# Nanobody substitutions against an anti-sigma factor antagonist

Target, an anti-sigma factor antagonist from Cytophagales: MVEISTKEEADYCLIEVNGEVDASSSIELDDAIKAALEKKLNLLIDLQKLDYISSAGLGVFISYLEEFKENERKMILFGLQPKVREVFEILGLQHIIKMVDTKSEGIDAV

Starting nanobody, numbered sequentially along the chain: EVQLVESGGGLVQAGGSLRLSCVASGIFFFGAPTAWYRQPPGNERDWVATIVGLTPWWADSVKGRFTVSRDNAKNTLYLQMNSLEPEDTATYYCWDFGKYIWGQGTLVTVSS

The two are predicted to dock like this:
């Protein structure tokens, strides 16, 4: 079960992810990111309450990397919990996805 | 039983090429996240490259020289290593996201 909320700010869109992103719920994450990209906003994704992510969920983030780059917009993740962060780091995702610790660091990187 | 077995390591001269294989048994890759790591003698394991589906990415130190691919029919992950340098000497491991397991490793030695 995942709860995803979206808040549009002046300089960026904020997506908050609460719970678990599995194969079925990754569709909701995909829809939210797509909507933000269609508005041509920089995107901050709050992962402080992300407890689990599947390979399908990881694939969602990866699938948007080129498109954000082509649109000259940033997708920045923040607040990864230690166990989820370890998965990202084992896969080397920190080298292709901008990841920071806090919301304020994310806003500064927009 | 779930296992990853690397092969294709050996001794090669600088400037040469090798292709490493990682064969999975007991699981199917099916585009799931898999990664290559290497451990130079006396050092920690370093990330080399990852592939998810058909999308790969690489450490800066190997970018442009190494390529990752997979063959789902053979349940095999490949690491093509070109323009090898002595600094590439290491034991190479593959890692699987689904089971959080490592292979046993294959040694690559690059001589000058």
């Amino acid at each position: 079960m995942v709860e995803i909320s979206t808040k549009e700010e002046a300089d960026y869109c904020l997506i908050e992810v609460n719970g678990e992103v599995d194969a079925s719920s990754s569709i909701e994450l995909d829809d939210a990111i797509k909507a933000a990209l269609e508005k041509k906003l920089n995107l901050l994704i709050d992962l402080q309450k992300l407890d689990y992510i599947s390979s399908a969920g990881l694939g969602v983030f990866i699938s948007y990397l080129e498109e954000f780059k082509e649109n000259e917009r940033k997708m920045i993740l923040f607040g990864l919990q230690p166990k989820v962060r370890e998965v990202f780091e084992i896969l080397g995702l920190q080298h292709i996805i901008k990841m920071v610790d806090t919301k304020s660091e994310g806003i500064d990187a927009v | 039983e779930v296992q990853l077995v690397e092969s294709g390591g050996g001794l090669v001269q600088a400037g040469g090429s090798l292709r490493l294989s990682c064969v999975a048994s007991g699981i199917f890759f099916f585009g799931a996240p898999t990664a290559w790591y290497r451990q130079p003698p006396g050092n920690e394991r370093d990330w080399v490259a990852t592939i998810v589906g058909l999308t790969p990415w690489w450490a800066d130190s190997v970018k442009g020289r190494f390529t990752v691919s997979r063959d789902n029919a053979k349940n095999t992950l490949y690491l093509q290593m070109n323009s090898l340098e002595p600094e590439d000497t290491a034991t190479y491991y593959c890692w699987d996201f689904g089971k959080y397991i490592w292979g046993q490793g294959t040694l690559v030695t690059v001589s000058s």

All structures and outcomes here are computed from structure predictions rather than measured in an assay.

## 1. What does Val52Met do in the nanobody's CDR2?

Result: Predicted binding is improved, and this mutant becomes the parent sequence. Valine touches the target's Ile62, whereas methionine reaches Ser55, Leu58 and Gly59. Its longer, flexible side chain probably covers this helical surface better, outweighing contacts lost by the binder's Thr55 and Trp57.

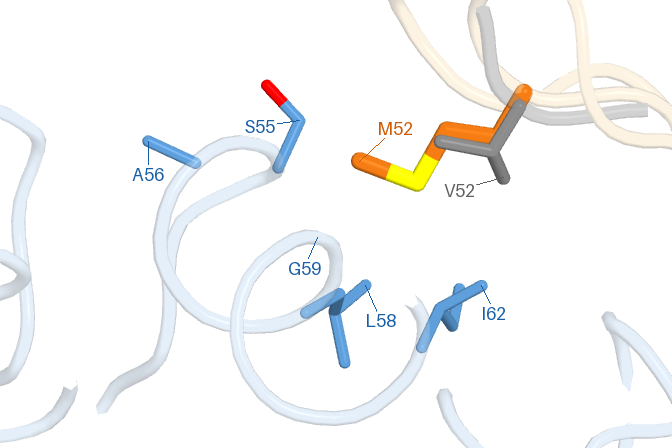
Val52Met near the target's Ser55, Leu58, Gly59 and Ile62, with the old side chain gray, the new one orange and target residues blue. These views use one predicted model apiece and draw its polar contacts as dashes; the text goes by what most predictions agree on, which may be fewer bonds.

## 2. What happens with Pro33Tyr in CDR1 plus Phe97Val and Tyr100Arg in CDR3?

Result: The calculation strongly disfavors this mutant. In the parent sequence, these positions cover the target's Ser54, Ser55, Leu58, Val87 and Leu91. The mutant cannot be placed reliably on the target, and no single substitution can be blamed.

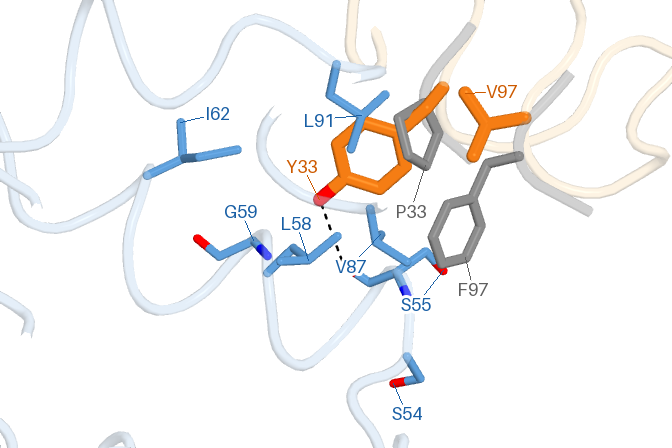
Pro33Tyr and Phe97Val near the target's Ser55, Leu58, Val87 and Leu91.

## 3. How does Phe97Asp fare?

Result: Predicted binding is greatly reduced. Phenylalanine rests against the target's Ser54, Ser55, Leu58 and Val87, but aspartate makes no lasting contact, and the binder's Tyr100 loses Val87. A short, charged side chain seems a poor match for this partly hydrophobic patch.

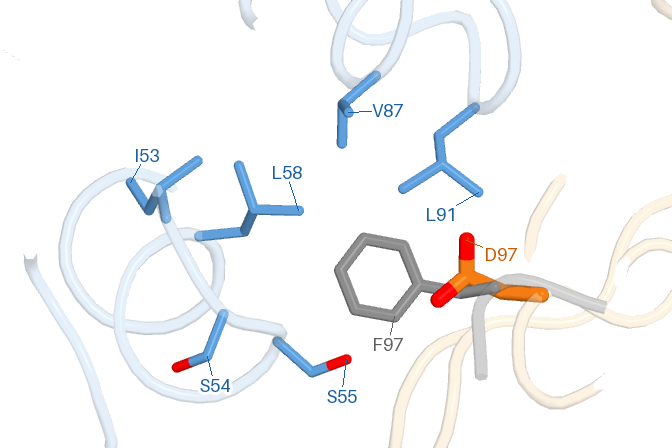
Phe97Asp near the target's Ser54, Ser55, Leu58 and Val87.

## 4. What about Phe97Pro?

Result: This substitution is heavily disfavored by the calculation. Proline trades the aromatic ring's contacts for the target's Leu91, while the binder's Pro33, Tyr37 and Met52 also lose contacts. Being nonpolar is apparently insufficient here: proline has little reach and may constrain the loop.

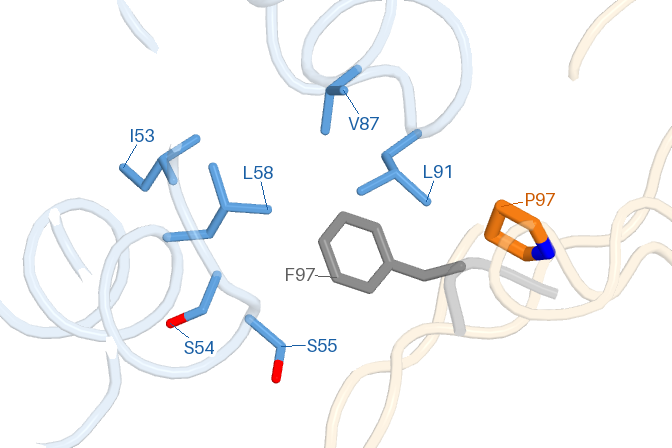
Phe97Pro near the target's Ser55, Leu58, Val87 and Leu91.

## 5. What is the effect of Pro33Ile?

Result: Predicted binding is reduced, so the parent sequence stands. Isoleucine keeps proline's contacts with the target's Ser55 and Leu91 and adds Leu58. However, the binder's Met52 loses Ser55 and Leu58, and Phe97 loses Ser54, suggesting that isoleucine gains ground at its neighbors' expense.

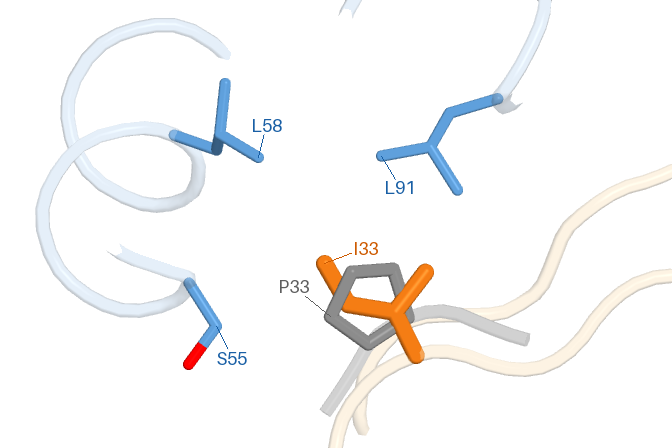
Pro33Ile beside the target's Ser55, Leu58 and Leu91.

## 6. How does Pro33Ile fare with Thr55Tyr in CDR2 and Gly98Asp in CDR3?

Result: The calculation favors this mutant, and all three substitutions enter the parent sequence. Ile33 behaves as before. The binder's Tyr55 lies against the target's Ile62 and Leu65, where threonine only grazed Ile62. Asp98 hydrogen-bonds to the target's Ser55, whereas glycine had no stable contact. Since Pro33Ile alone is disfavored, the gain presumably depends on one or both of its companions.

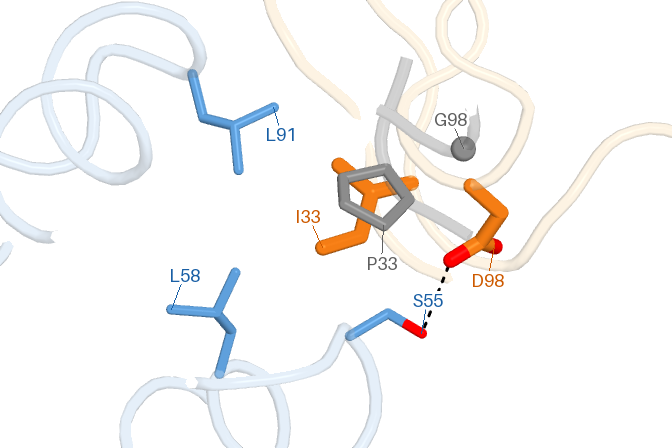
Pro33Ile and Gly98Asp near the target's Ser55, Leu58 and Leu91.

## 7. What follows from Trp57Leu in CDR2 with Phe97Asp and Tyr100Lys?

Result: Predicted binding is sharply reduced. The mutant has no dependable modelled position on the target. Tyr100 has no persistent contact in the parent sequence, so losing the extensively engaged Trp57 and Phe97 is the likelier cause, though their effects are not separated here.

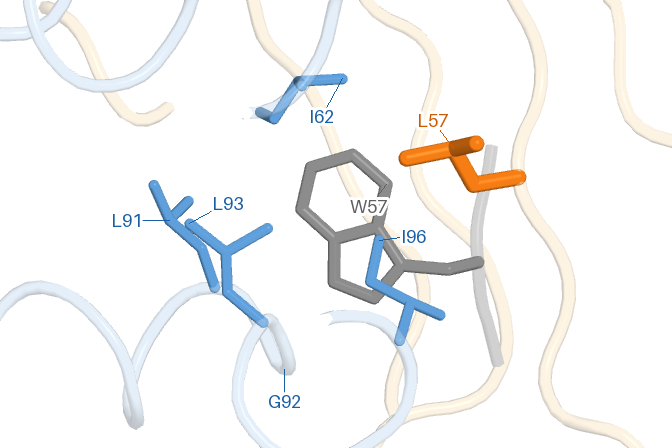
Trp57Leu near the target's Ile62, Leu91, Gly92, Leu93 and Ile96.

## 8. What does Phe97Asp alone do in the current parent sequence?

Result: The calculation disfavors it, though less severely than in mutant 3. Aspartate now hydrogen-bonds to the target's Ser55 and keeps Leu91, but gives up Leu58 and Val87. The binder's Asp98 loses its own bond to Ser55. The new polar contacts seem unable to repay the lost hydrophobic coverage.

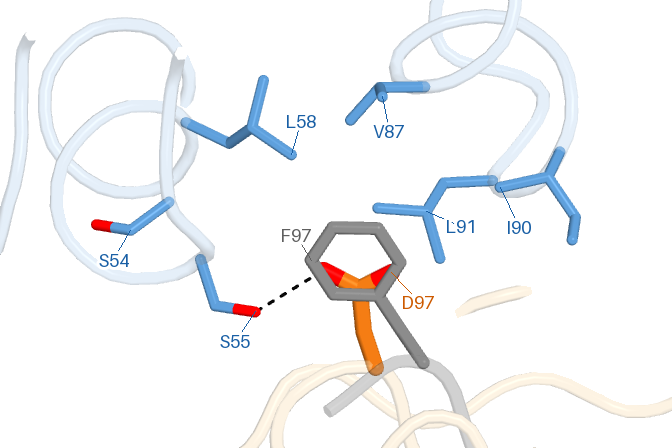
Phe97Asp near the target's Ser55, Leu58, Val87 and Leu91.

## 9. How do Tyr55Val and Trp57Leu fare together?

Result: This pair is strongly disfavored by the calculation. The original rings span the target's Ile62, Leu65, Gly92, Leu93 and Ile96, and no reliable complex is predicted without them. Smaller aliphatic side chains may leave too much of this surface uncovered.

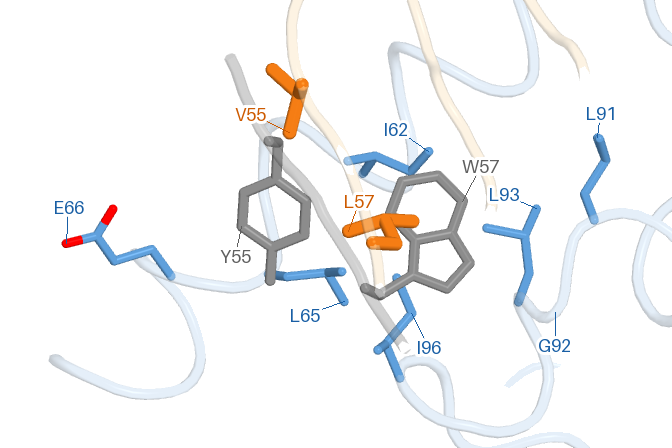
Tyr55Val and Trp57Leu near the target's Ile62, Leu65, Leu93 and Ile96.

## 10. What do Ile33Thr and Tyr55Trp do?

Result: Predicted binding is reduced by a large margin. Thr33 hydrogen-bonds to the target's Ser55 and retains Leu91 but loses Leu58. The binder's Trp55 keeps the target's Ile62 but misses Leu65, and Trp57 loses Gly92. Both substitutions surrender a leucine contact, so either could contribute.

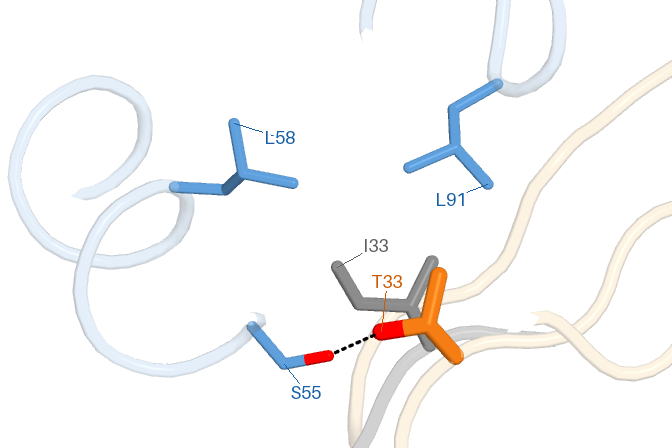
Ile33Thr beside the target's Ser55, Leu58 and Leu91.

## 11. What is the effect of Thr50Ile in CDR2?

Result: The calculation strongly disfavors this substitution. Isoleucine still touches the target's Leu91 but lacks the hydroxyl that lets threonine hydrogen-bond to its backbone. The binder's Tyr37, Trp47 and Tyr55 also lose contacts, suggesting that this small polar residue helps seat the wider interface.

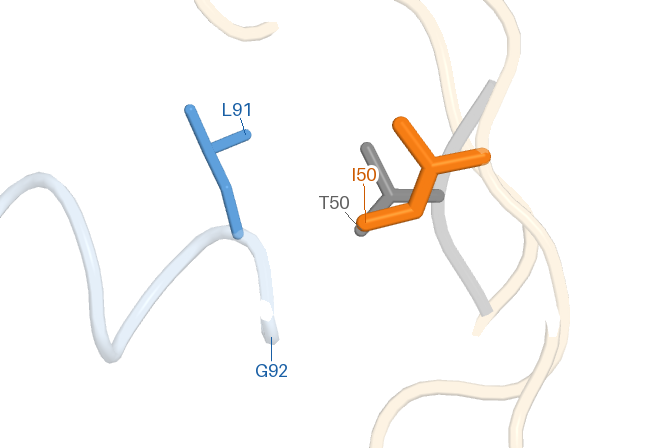
Thr50Ile beside the target's Leu91 and Gly92.

## 12. How does Met52Thr compare?

Result: Predicted binding is reduced. Methionine reaches the target's Gly59 in this parent sequence, while threonine touches Ile62, as the original valine did. Both shorter, branched residues fare worse than methionine, which suggests that length or flexibility matters.

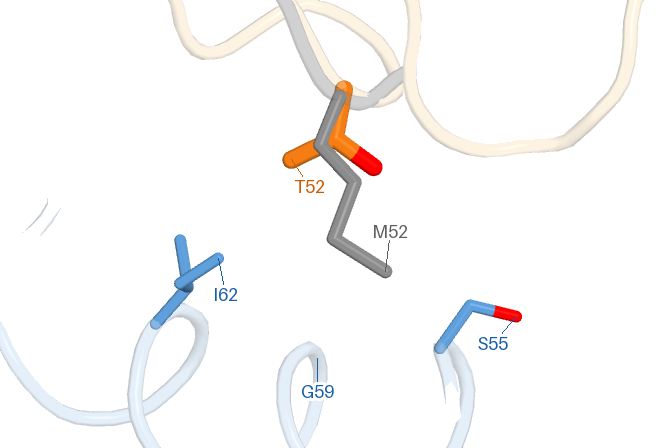
Met52Thr near the target's Ser55, Gly59 and Ile62.

## 13. What happens when Met52Ser accompanies Phe97Asp?

Result: The pair is disfavored by the calculation. Ser52 exchanges the target's Gly59 for Ile62. Asp97 again bonds to the target's Ser55 in place of Asp98, and loses phenylalanine's contacts with Leu58 and Val87. Phe97Asp is already unfavorable alone, so serine's share is unclear.

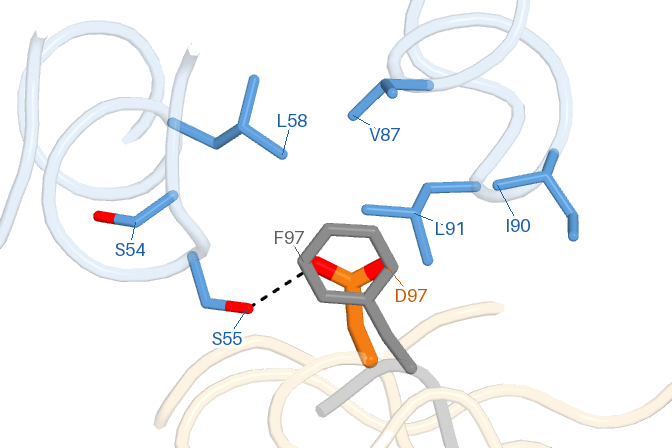
Phe97Asp near the target's Ser55, Leu58, Val87 and Leu91.

## 14. What does Ile33Lys do?

Result: Predicted binding is greatly reduced. Isoleucine sits against the target's Ser55, Leu58 and Leu91, while the lysine mutant leaves the model unsure where the nanobody belongs. Burying a positive charge beside these leucines is probably costly.

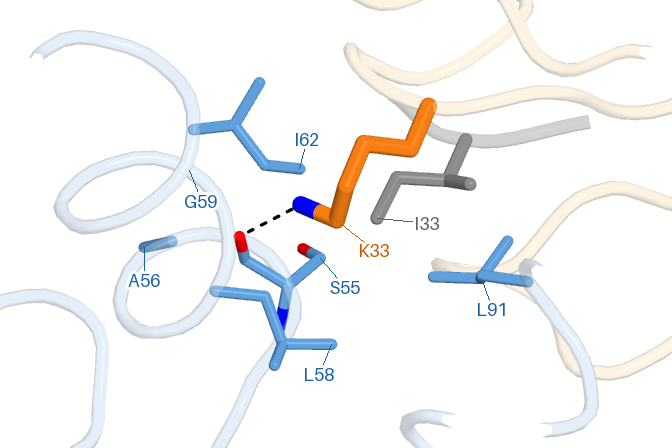
Ile33Lys near the target's Ser55, Leu58 and Leu91.

## 15. How does Trp57Leu fare on its own?

Result: The calculation heavily disfavors it, and no trustworthy binding arrangement emerges. Tryptophan covers the target's Ile62, Gly92, Leu93 and Ile96 and hydrogen-bonds to the backbone of Leu91 and Gly92. Leucine offers neither the broad ring nor its NH donor. This substitution could by itself account for mutants 7 and 9.

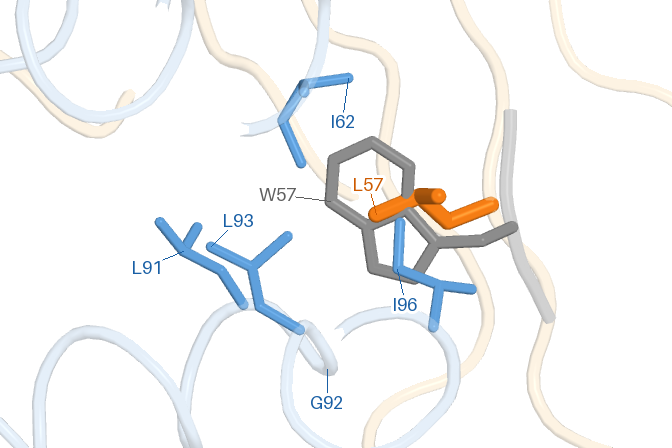
Trp57Leu near the target's Ile62, Leu91, Gly92, Leu93 and Ile96.

## 16. What about Phe30Ala in CDR1 and Pro56Lys in CDR2, together with Phe97Asp?

Result: Predicted binding is steeply reduced. Binder positions 30 and 56 make no lasting target contact before or after. Asp97 makes none either, and Trp57 loses its hydrogen bond to the target's Gly92. The drop exceeds that of mutant 8, perhaps through altered loop shapes, which contacts alone cannot establish.

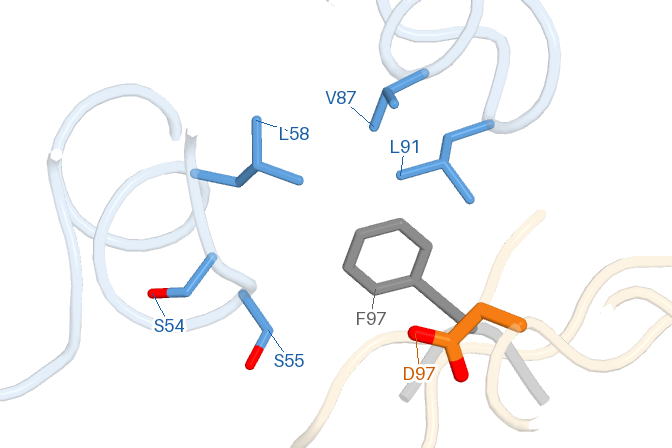
Phe97Asp near the target's Ser55, Leu58, Val87 and Leu91.

## 17. What comes of Ile33Phe with Trp95Phe in CDR3?

Result: Predicted binding is improved, and both substitutions are carried forward. Phe33 keeps the target's Ser55, Leu58 and Leu91 and adds Ile62. Phe95 keeps Ile90 but releases Leu91. The binder's Phe97 and Tyr100 now reach Ile90 too, and Met52 shifts from Gly59 to Ile62. Enlarging one side chain while shrinking another may improve the fit, but neither is tested alone.

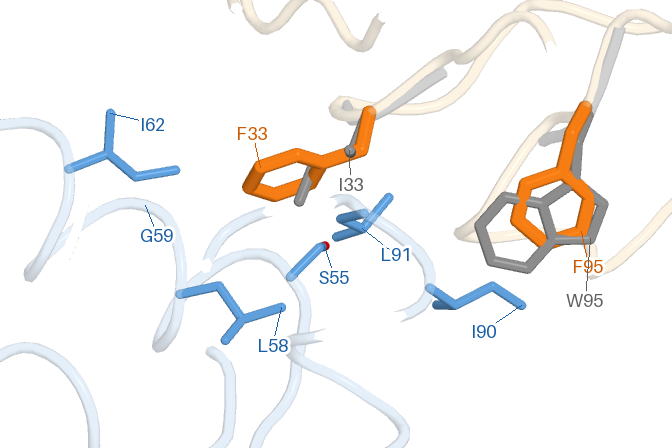
Ile33Phe and Trp95Phe near the target's Leu58, Ile62, Ile90 and Leu91.

## 18. How do Phe33Ile and Phe97Glu fare?

Result: This mutant is disfavored by the calculation, and the parent sequence is kept. Ile33 loses the target's Ile62, and Glu97 retains only Leu91 from phenylalanine's broad footprint. Asp98 also loses its bond to the target's Ser55. A new hydrogen bond from the binder's Tyr55 to the target's Glu66 apparently cannot compensate.

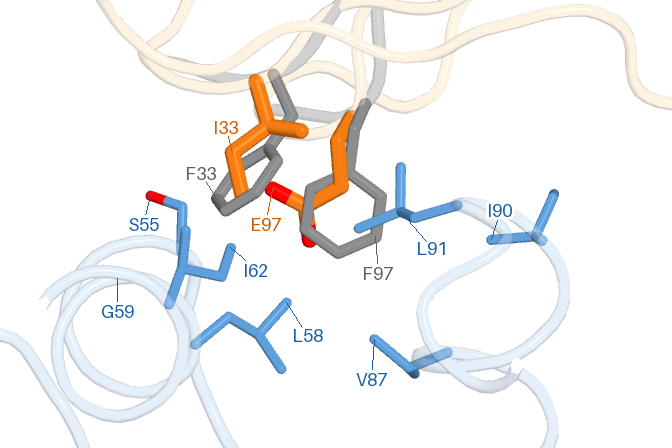
Phe33Ile and Phe97Glu near the target's Leu58, Ile62, Val87 and Leu91.

## The final design and what the target wants

Mutant 17 is the best overall, combining Pro33Phe, Val52Met, Thr55Tyr, Trp95Phe and Gly98Asp. Its interface is confidently modelled, and predicted binding is greatly improved over the start.

Final nanobody: EVQLVESGGGLVQAGGSLRLSCVASGIFFFGAFTAWYRQPPGNERDWVATIMGLYPWWADSVKGRFTVSRDNAKNTLYLQMNSLEPEDTATYYCFDFDKYIWGQGTLVTVSS

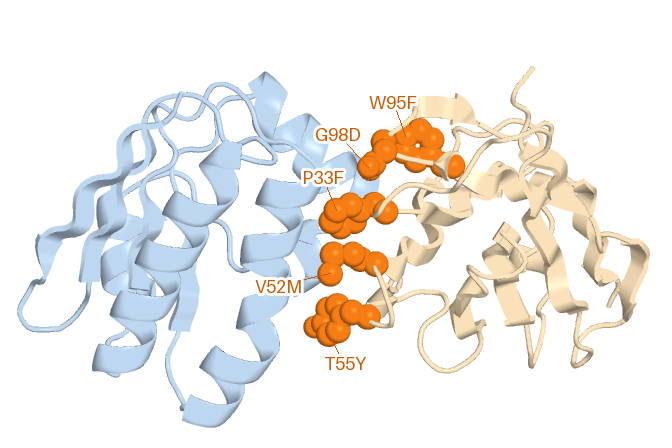
The final complex, with the target pale blue, the binder pale orange and side chains that differ from the start as orange spheres.

The predictions favor broad hydrophobic coverage of the target's Leu58, Ile62, Val87, Ile90 and Leu91, together with hydrogen bonds to its backbone. In the binder, the strongest evidence supports tryptophan at 57, phenylalanine at 97, a small hydroxyl-bearing threonine at 50 and a long, flexible methionine at 52.

Phe33, Tyr55, Phe95 and Asp98 are favored only as parts of combinations: the rings meet nonpolar surface, and the aspartate bonds to the target's Ser55. The binder's framework residues Tyr37 and Trp47 contact the target's Ile90 and Leu91, respectively, but are never varied.

The predictions argue against lysine at binder position 33, acids or proline at 97, leucine at 57, shorter side chains at 52, and trading the hydroxyl at 50 for hydrophobic bulk.